Student: The target is Factor VIII intron 22 protein, with the sequence: MEFNSDKCEEMNKPGEASVHFQRAAELQSQVPIECLLSLGKVATCKIITRDYDGALAVFTEMQLLAQEKGLQVQGTCTPVGAFMDVIARCEVSRVLLLMLLQPPPQKLLPEHAQTLEKYDWESFDSHSQVNYLPENVFLLLQSVVMACQEKDLESLKVLQVELWPLLTPEQNHLLHLVLQEVLAPSGRGV

The starting minibinder is: SSADEAEEFFSLYYEIAEEYAGDGDLSEFYRSPEGEIIFQMVWYLLIEEGEEPEETKDAVLEYLRQ

Structure prediction before any mutation:
Amino acid sequence: MEFNSDKCEEMNKPGEASVHFQRAAELQSQVPIECLLSLGKVATCKIITRDYDGALAVFTEMQLLAQEKGLQVQGTCTPVGAFMDVIARCEVSRVLLLMLLQPPPQKLLPEHAQTLEKYDWESFDSHSQVNYLPENVFLLLQSVVMACQEKDLESLKVLQVELWPLLTPEQNHLLHLVLQEVLAPSGRGV
Amino acid sequence: SSADEAEEFFSLYYEIAEEYAGDGDLSEFYRSPEGEIIFQMVWYLLIEEGEEPEETKDAVLEYLRQ
């Protein structure tokens, strides 16, 4: 039996694939949706190689670009929904990576602090700030953030099952790693 | 149901991890490249291909022994 990744078949290894996709994204600057797709592949390669800080940086860049270009493409052939899908992917993946990395307050960048603030406690109109997420996804993700803060492994296990059909395989793997970090903190990166 | 699918997946994944790690550190396994590869293999075989849990386990453990 062969486990076959399409990314591995296109490129020999994730590190080499990451460089290739980064180069492609740079060449695609005038076609924003293609640039974002290439950056998404860079982020995936970084997760595979355990570069979680790098993956977080790429998703952050992707989200900013998608939000900027999503406003500029009204009236074009590029669907607005495609940019919203990218934004949603980036938001969920960034929250999970932040829970995995657990940066101390002195290393928490302002943009990451702003993101986590949306999930830490009831704030004015918090879900409307993430209207690209279905309400059930937002509430479950908020529960994940709270469970991580409380080190509540049993709640995280329940949330893992509830989020299963709502997350991509990559995101489900990230959530699994978050659970393991709560169970047995590694101390790495945070 | 999706809850049943998730339980079957994680039950099998944890079973493989415990058998592979033996007396070793399970937390270290989950963070390792092997832990990620096995997660993706179980997903592919059990969920995407719909293989039976025992066949999936046998295939994954055989891969790990190489």

Tutor: None of these binders has been made or tested, so structures and outcomes alike are predictions.

Student: What does the binder mutation E36T do?

Tutor: Glu36, in helix 3, lies against the target's Ile48 and His173. Predicted binding is improved, and this design becomes the running best. Threonine keeps only the His173 contact, so the benefit may come from removing a charge beside nonpolar Ile48.

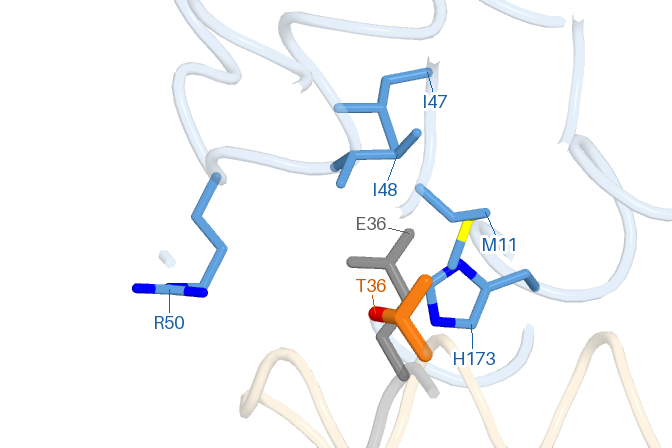
E36T near target Ile48 and His173, with the old side chain gray, the new one orange and target residues blue. Throughout, dashed lines are the polar contacts of just the one model drawn; the text goes by what most predictions agree on, which may be fewer bonds.

Student: What about adding A3L?

Tutor: Ala3, in helix 1, just grazes the target's Val161. The design underperforms badly in silico. Leucine rests on Val161, but binder Ile37 loses target Met11, suggesting that the extra bulk disturbs the fit elsewhere.

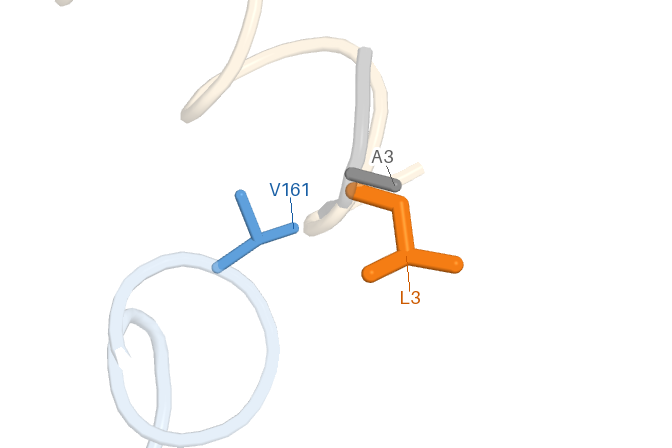
A3L beside target Val161.

Student: And Y13N+W43Q?

Tutor: Binder Tyr13 meets target His176, while binder Trp43 covers target Trp164 and Pro169. The predicted loss is large, with no reliable placement of the binder. Losing aromatic surface probably hurts, though the two effects cannot be separated.

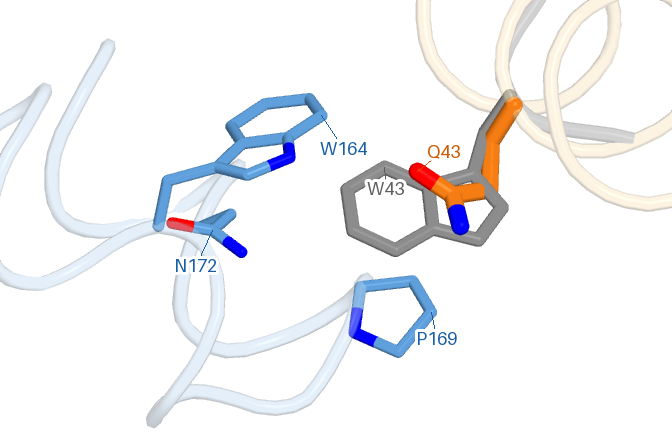
W43Q laid onto the earlier pose, near target Trp164, Pro169 and Asn172.

Student: How does F39Q fare?

Tutor: Phe39, in helix 3, nestles against the target's Asn172, His173 and His176. This design is predicted to bind far more weakly, and its pose is uncertain. A flexible amide seems a poor substitute for a flat ring beside those histidines.

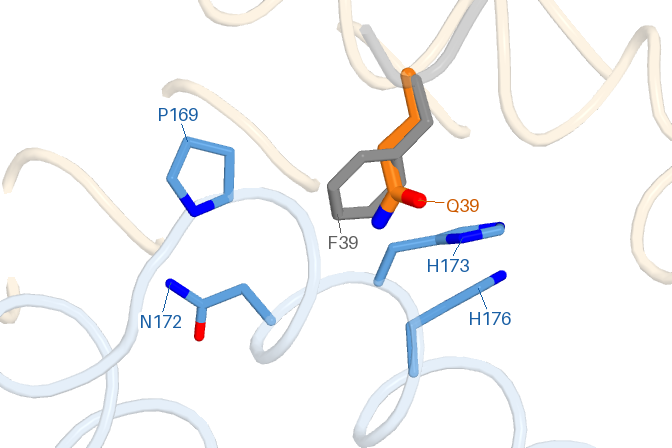
F39Q laid onto the earlier pose, near target Asn172, His173 and His176.

Student: What happens with I37E?

Tutor: Ile37, also in helix 3, contacts the target's Met11. There is a large predicted gain, so Glu37 joins Thr36 in the running best. Glutamate finds no stable partner, and binder Gln40 also leaves Met11, while binder Glu5 and Arg31 gain packing against target Trp164 and Ser186, respectively. The benefit may be indirect, through how the binder settles.

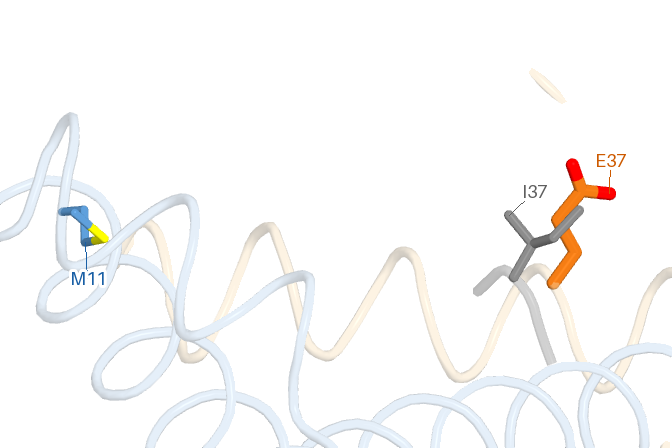
I37E beside target Met11.

Student: And F10Q+T36E?

Tutor: Binder Phe10 leans on target Gln160 and Trp164, and binder Thr36 on target His173. Predicted binding is sharply reduced, and no trustworthy pose emerges. The pair removes a ring and restores the previously less favored glutamate, so both may contribute.

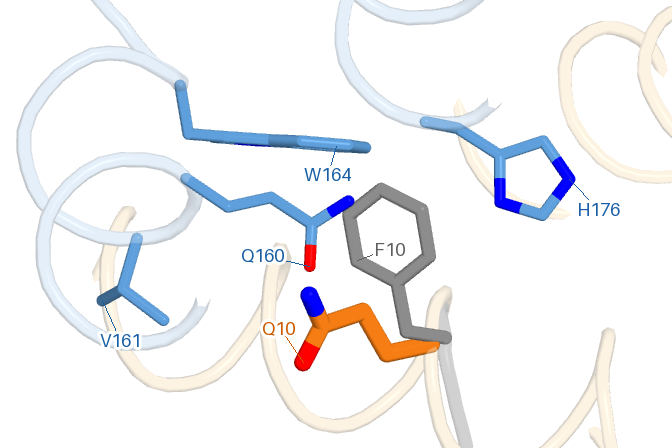
F10Q laid onto the earlier pose, near target Gln160 and Trp164.

Student: What about S2W+F9L?

Tutor: In helix 1, Ser2 touches target Pro165 and Phe9 touches target Trp164. The design is far inferior by the score and cannot be placed with confidence. Tryptophan might crowd Pro165, or leucine might cover Trp164 less well than a ring.

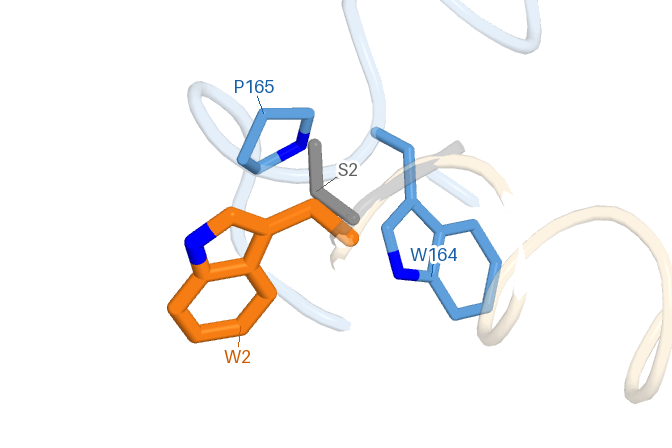
S2W laid onto the earlier pose, near target Trp164 and Pro165.

Student: What does A3L do with Glu37 present?

Tutor: Binder Ala3 still only brushes target Val161. Again the predicted loss is large. Leucine reaches Val161 and binder Arg31 gains a backbone hydrogen bond to target Arg50, so the contacts leave this unexplained, and the earlier Met11 loss cannot be the whole story.

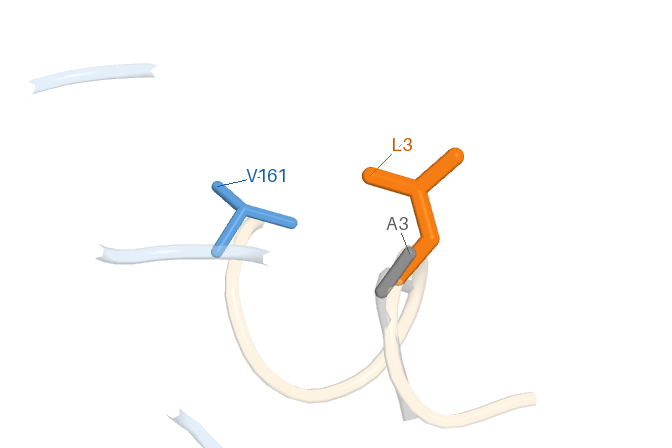
A3L in the Glu37 design, beside target Val161.

Student: And P33Y?

Tutor: Pro33, at the start of helix 3, rests on the target's Arg50. The design underperforms in silico. Tyrosine only skims target Ile48 and Arg50, and binder Glu5 loses its packing against target Trp164. Proline's rigidity may suit the beginning of this helix.

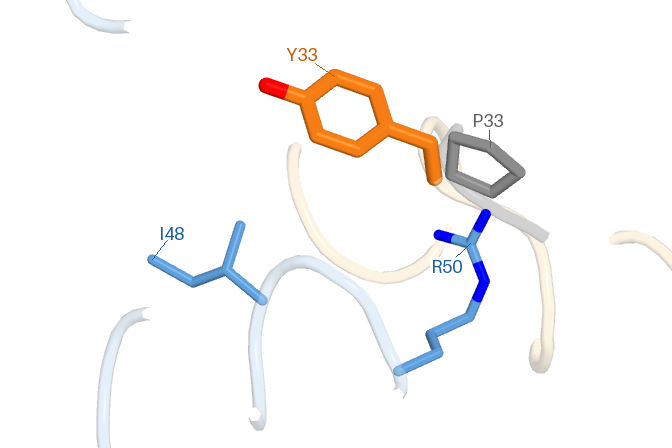
P33Y near target Ile48 and Arg50.

Student: What about S32W, next door?

Tutor: Ser32, in a binder loop, hardly reaches target Arg50. Predicted binding is greatly reduced. Tryptophan engages Arg50 no better, and the Glu5 packing goes. A large ring left without a partner is a plausible cost.

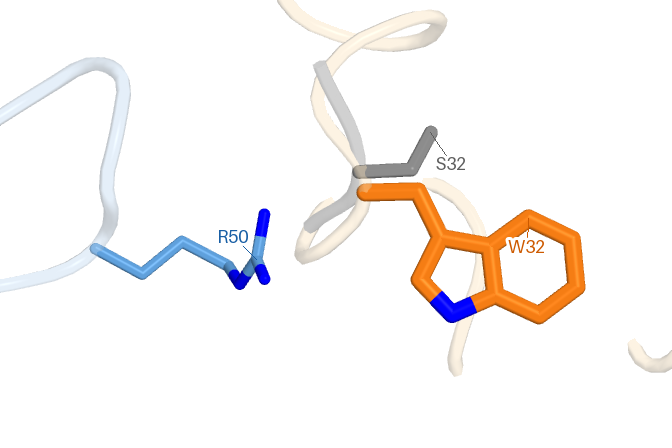
S32W near target Arg50, with the old binder laid onto the new pose.

Student: How does P33M compare?

Tutor: It replaces the same binder proline against target Arg50, and is predicted to bind more weakly than the running best. Methionine contacts target Ile48 instead, and the Glu5 packing again disappears. Both replacements point toward a role for proline's backbone shape.

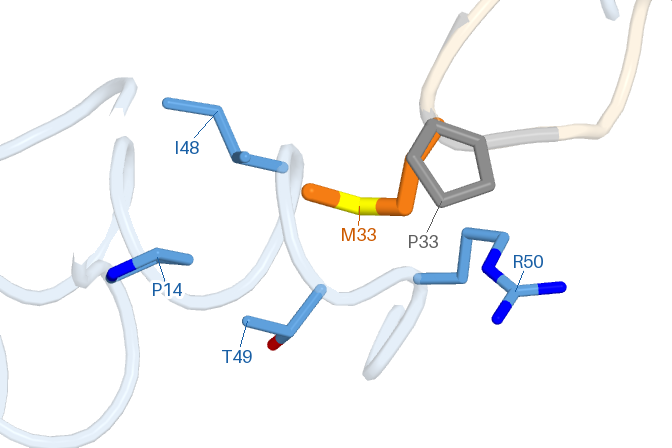
P33M near target Ile48 and Arg50, with the old binder laid onto the new pose.

Student: And S2A+A6Q?

Tutor: Binder Ser2 meets target Pro165, and binder Ala6 meets target Val161 and Trp164. Predicted binding is essentially unchanged, so neither mutation is kept. Those contacts persist and Gln6 adds a hydrogen bond to target Gln160, perhaps offset by the loss of Glu5 packing.

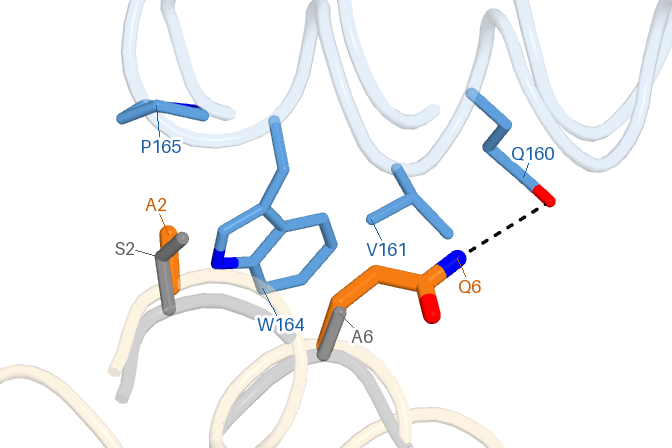
S2A+A6Q near target Gln160, Trp164 and Pro165, with the old binder laid onto the new pose.

Student: What does A6M do?

Tutor: Starting again from binder Ala6 against target Val161 and Trp164, this design is inferior by the score. Methionine adds target Gln160, but binder Glu5 and Ile47 lose packing against Trp164, and binder Tyr13 leaves target His176. Its local fit apparently comes at its neighbors' expense.

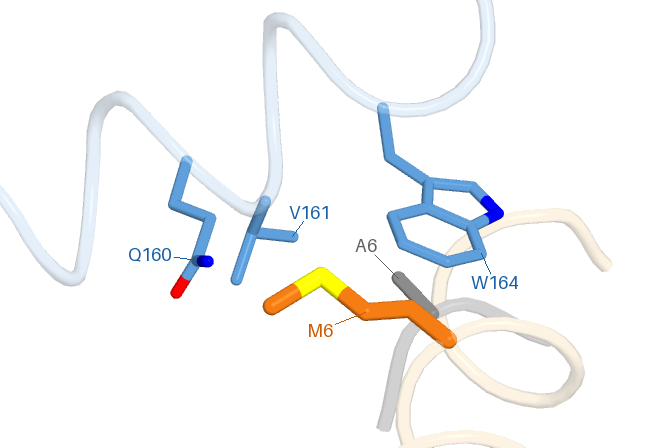
A6M among target Gln160, Val161 and Trp164.

Student: What about Y30S+F39H?

Tutor: Tyr30, in helix 2, lies on target His176 and Gln180, and binder Phe39 on target His173 and His176. The design is about level in silico and is not kept. His39 holds both histidines, suggesting that another ring can serve there. Ser30 hydrogen-bonds to His176, and binder Tyr14 and Ser27 to Gln180, possibly compensating for the missing tyrosine.

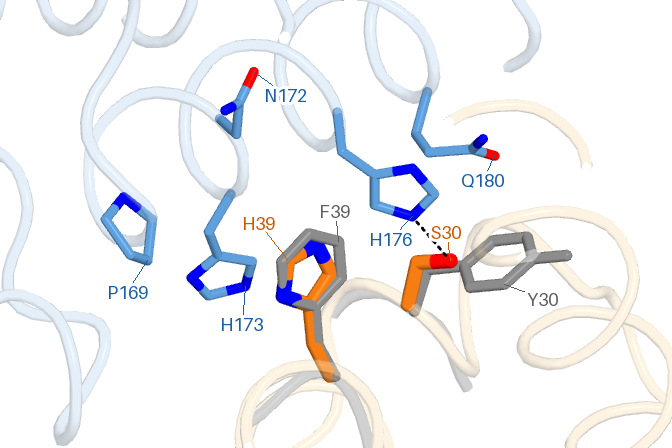
Y30S+F39H near target His173, His176 and Gln180.

Student: And A6Q+T36Y?

Tutor: Binder Ala6 touches target Val161 and Trp164, while binder Thr36 touches only target His173. This design outperforms the running best in silico and replaces it. Gln6 hydrogen-bonds to target Gln160. Tyr36 spreads across target Met11, Ile47, Ile48, Glu170 and His173, with a hydrogen bond to Glu170. The pose shifts, and binder Glu28 forms a salt bridge with target Arg50. Filling that patch may explain the gain, but this pair alone cannot assign credit.

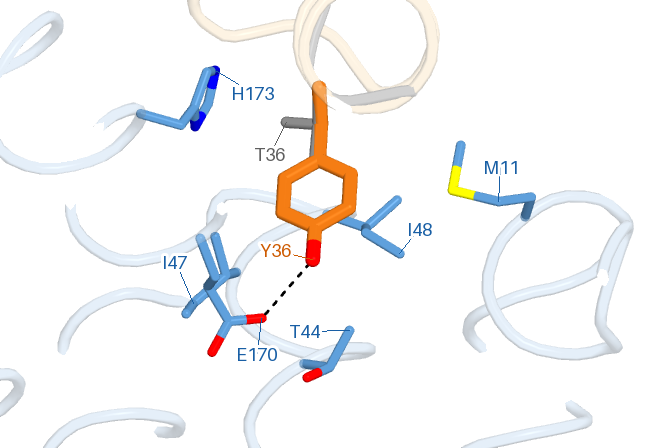
T36Y among target Met11, Ile47, Ile48, Glu170 and His173, with the old binder laid onto the new pose.

Student: From there, what does Q6A+R31Q do?

Tutor: Binder Gln6 bonds to target Gln160. Binder Arg31 makes a salt bridge with target Glu181 but sits near the positive target Arg50. Predicted binding is about unchanged, and the running best stays. The Gln160 bond and the bridge vanish, while Gln31 keeps the backbone bond to Arg50. Relieved repulsion may balance lost attraction, and Gln6 appears dispensable here.

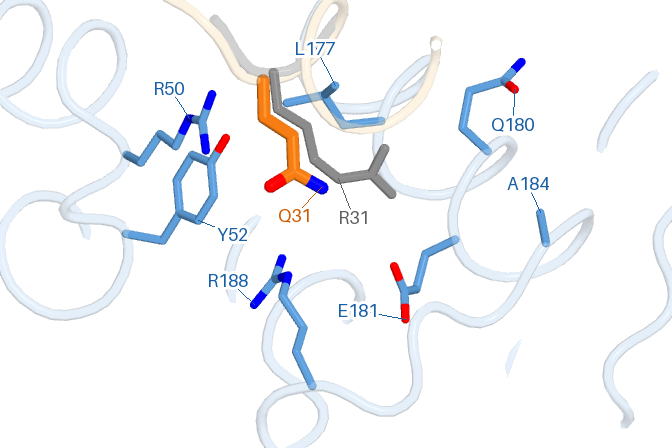
R31Q near target Arg50 and Glu181.

Student: And Y36Q?

Tutor: Binder Tyr36 spans the target patch around Ile47, Ile48 and Glu170. Replacing it brings a large predicted loss. Glutamine retains only target Met11 and His173. This single mutation shows that the tyrosine matters, probably through both its broad ring and its hydrogen bond.

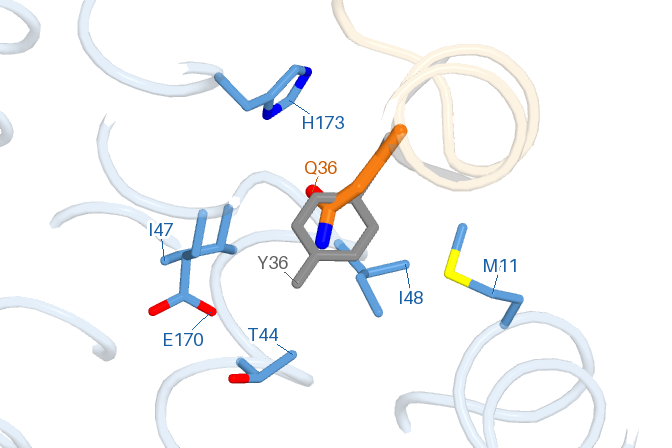
Y36Q among target Met11, Ile47, Ile48, Glu170 and His173.

Student: What about Y30D+M41L?

Tutor: Binder Tyr30 lies on target His176 and Gln180, with a backbone bond to target His173, and binder Met41 touches target Phe3. The design roughly ties by the score and is not kept. Asp30 retains the backbone bond and hydrogen-bonds to His176, while Leu41 and binder Leu45 cover Phe3. These look like comparable exchanges.

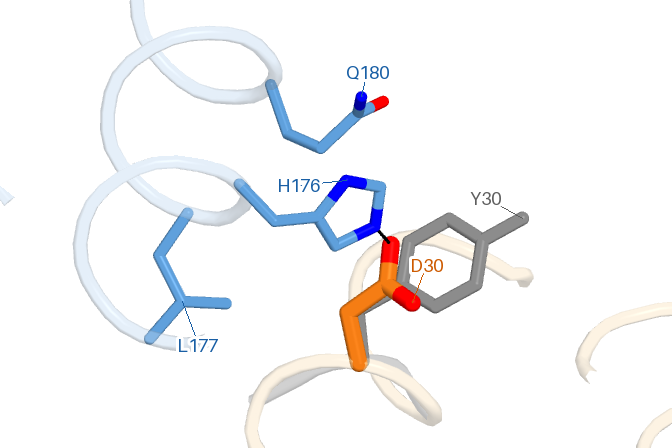
Y30D near target His176, Leu177 and Gln180.

Student: Which design is best overall?

Tutor: The one carrying A6Q+E36Y+I37E relative to the start, which it far outperforms in silico: SSADEQEEFFSLYYEIAEEYAGDGDLSEFYRSPEGYEIFQMVWYLLIEEGEEPEETKDAVLEYLRQ

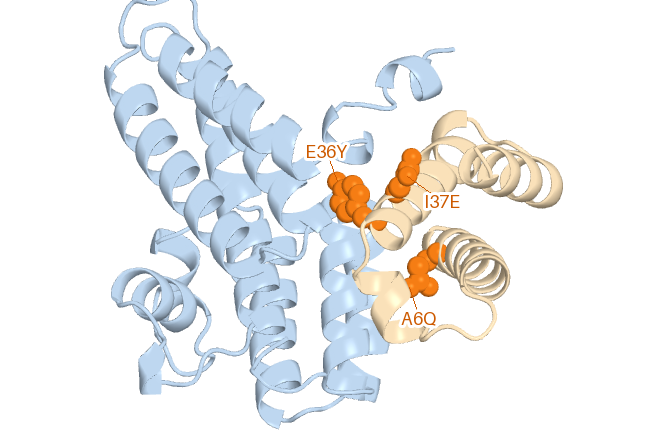
The final complex, with the target pale blue, the binder pale orange and side chains differing from the start as orange spheres.

Student: What does this target want from a binder?

Tutor: The predictions favor aromatic side chains at the core of the interface. On the binder, that means Phe9, Phe10 and Trp43 around target Trp164, although each is changed only in a pair; a ring at position 39 against target His173 and His176; and Tyr36 reaching target Ile47, Ile48 and Glu170. They also favor glutamate over isoleucine at binder position 37, and proline at 33. Positions 30, 31 and 41 appear more forgiving, again judging from pairs, and position 6 accepts alanine or glutamine.

They disfavor trading those core rings for glutamine, putting methionine at binder position 6, and adding bulk at 3 or 32, where the small residues scarcely reach the target.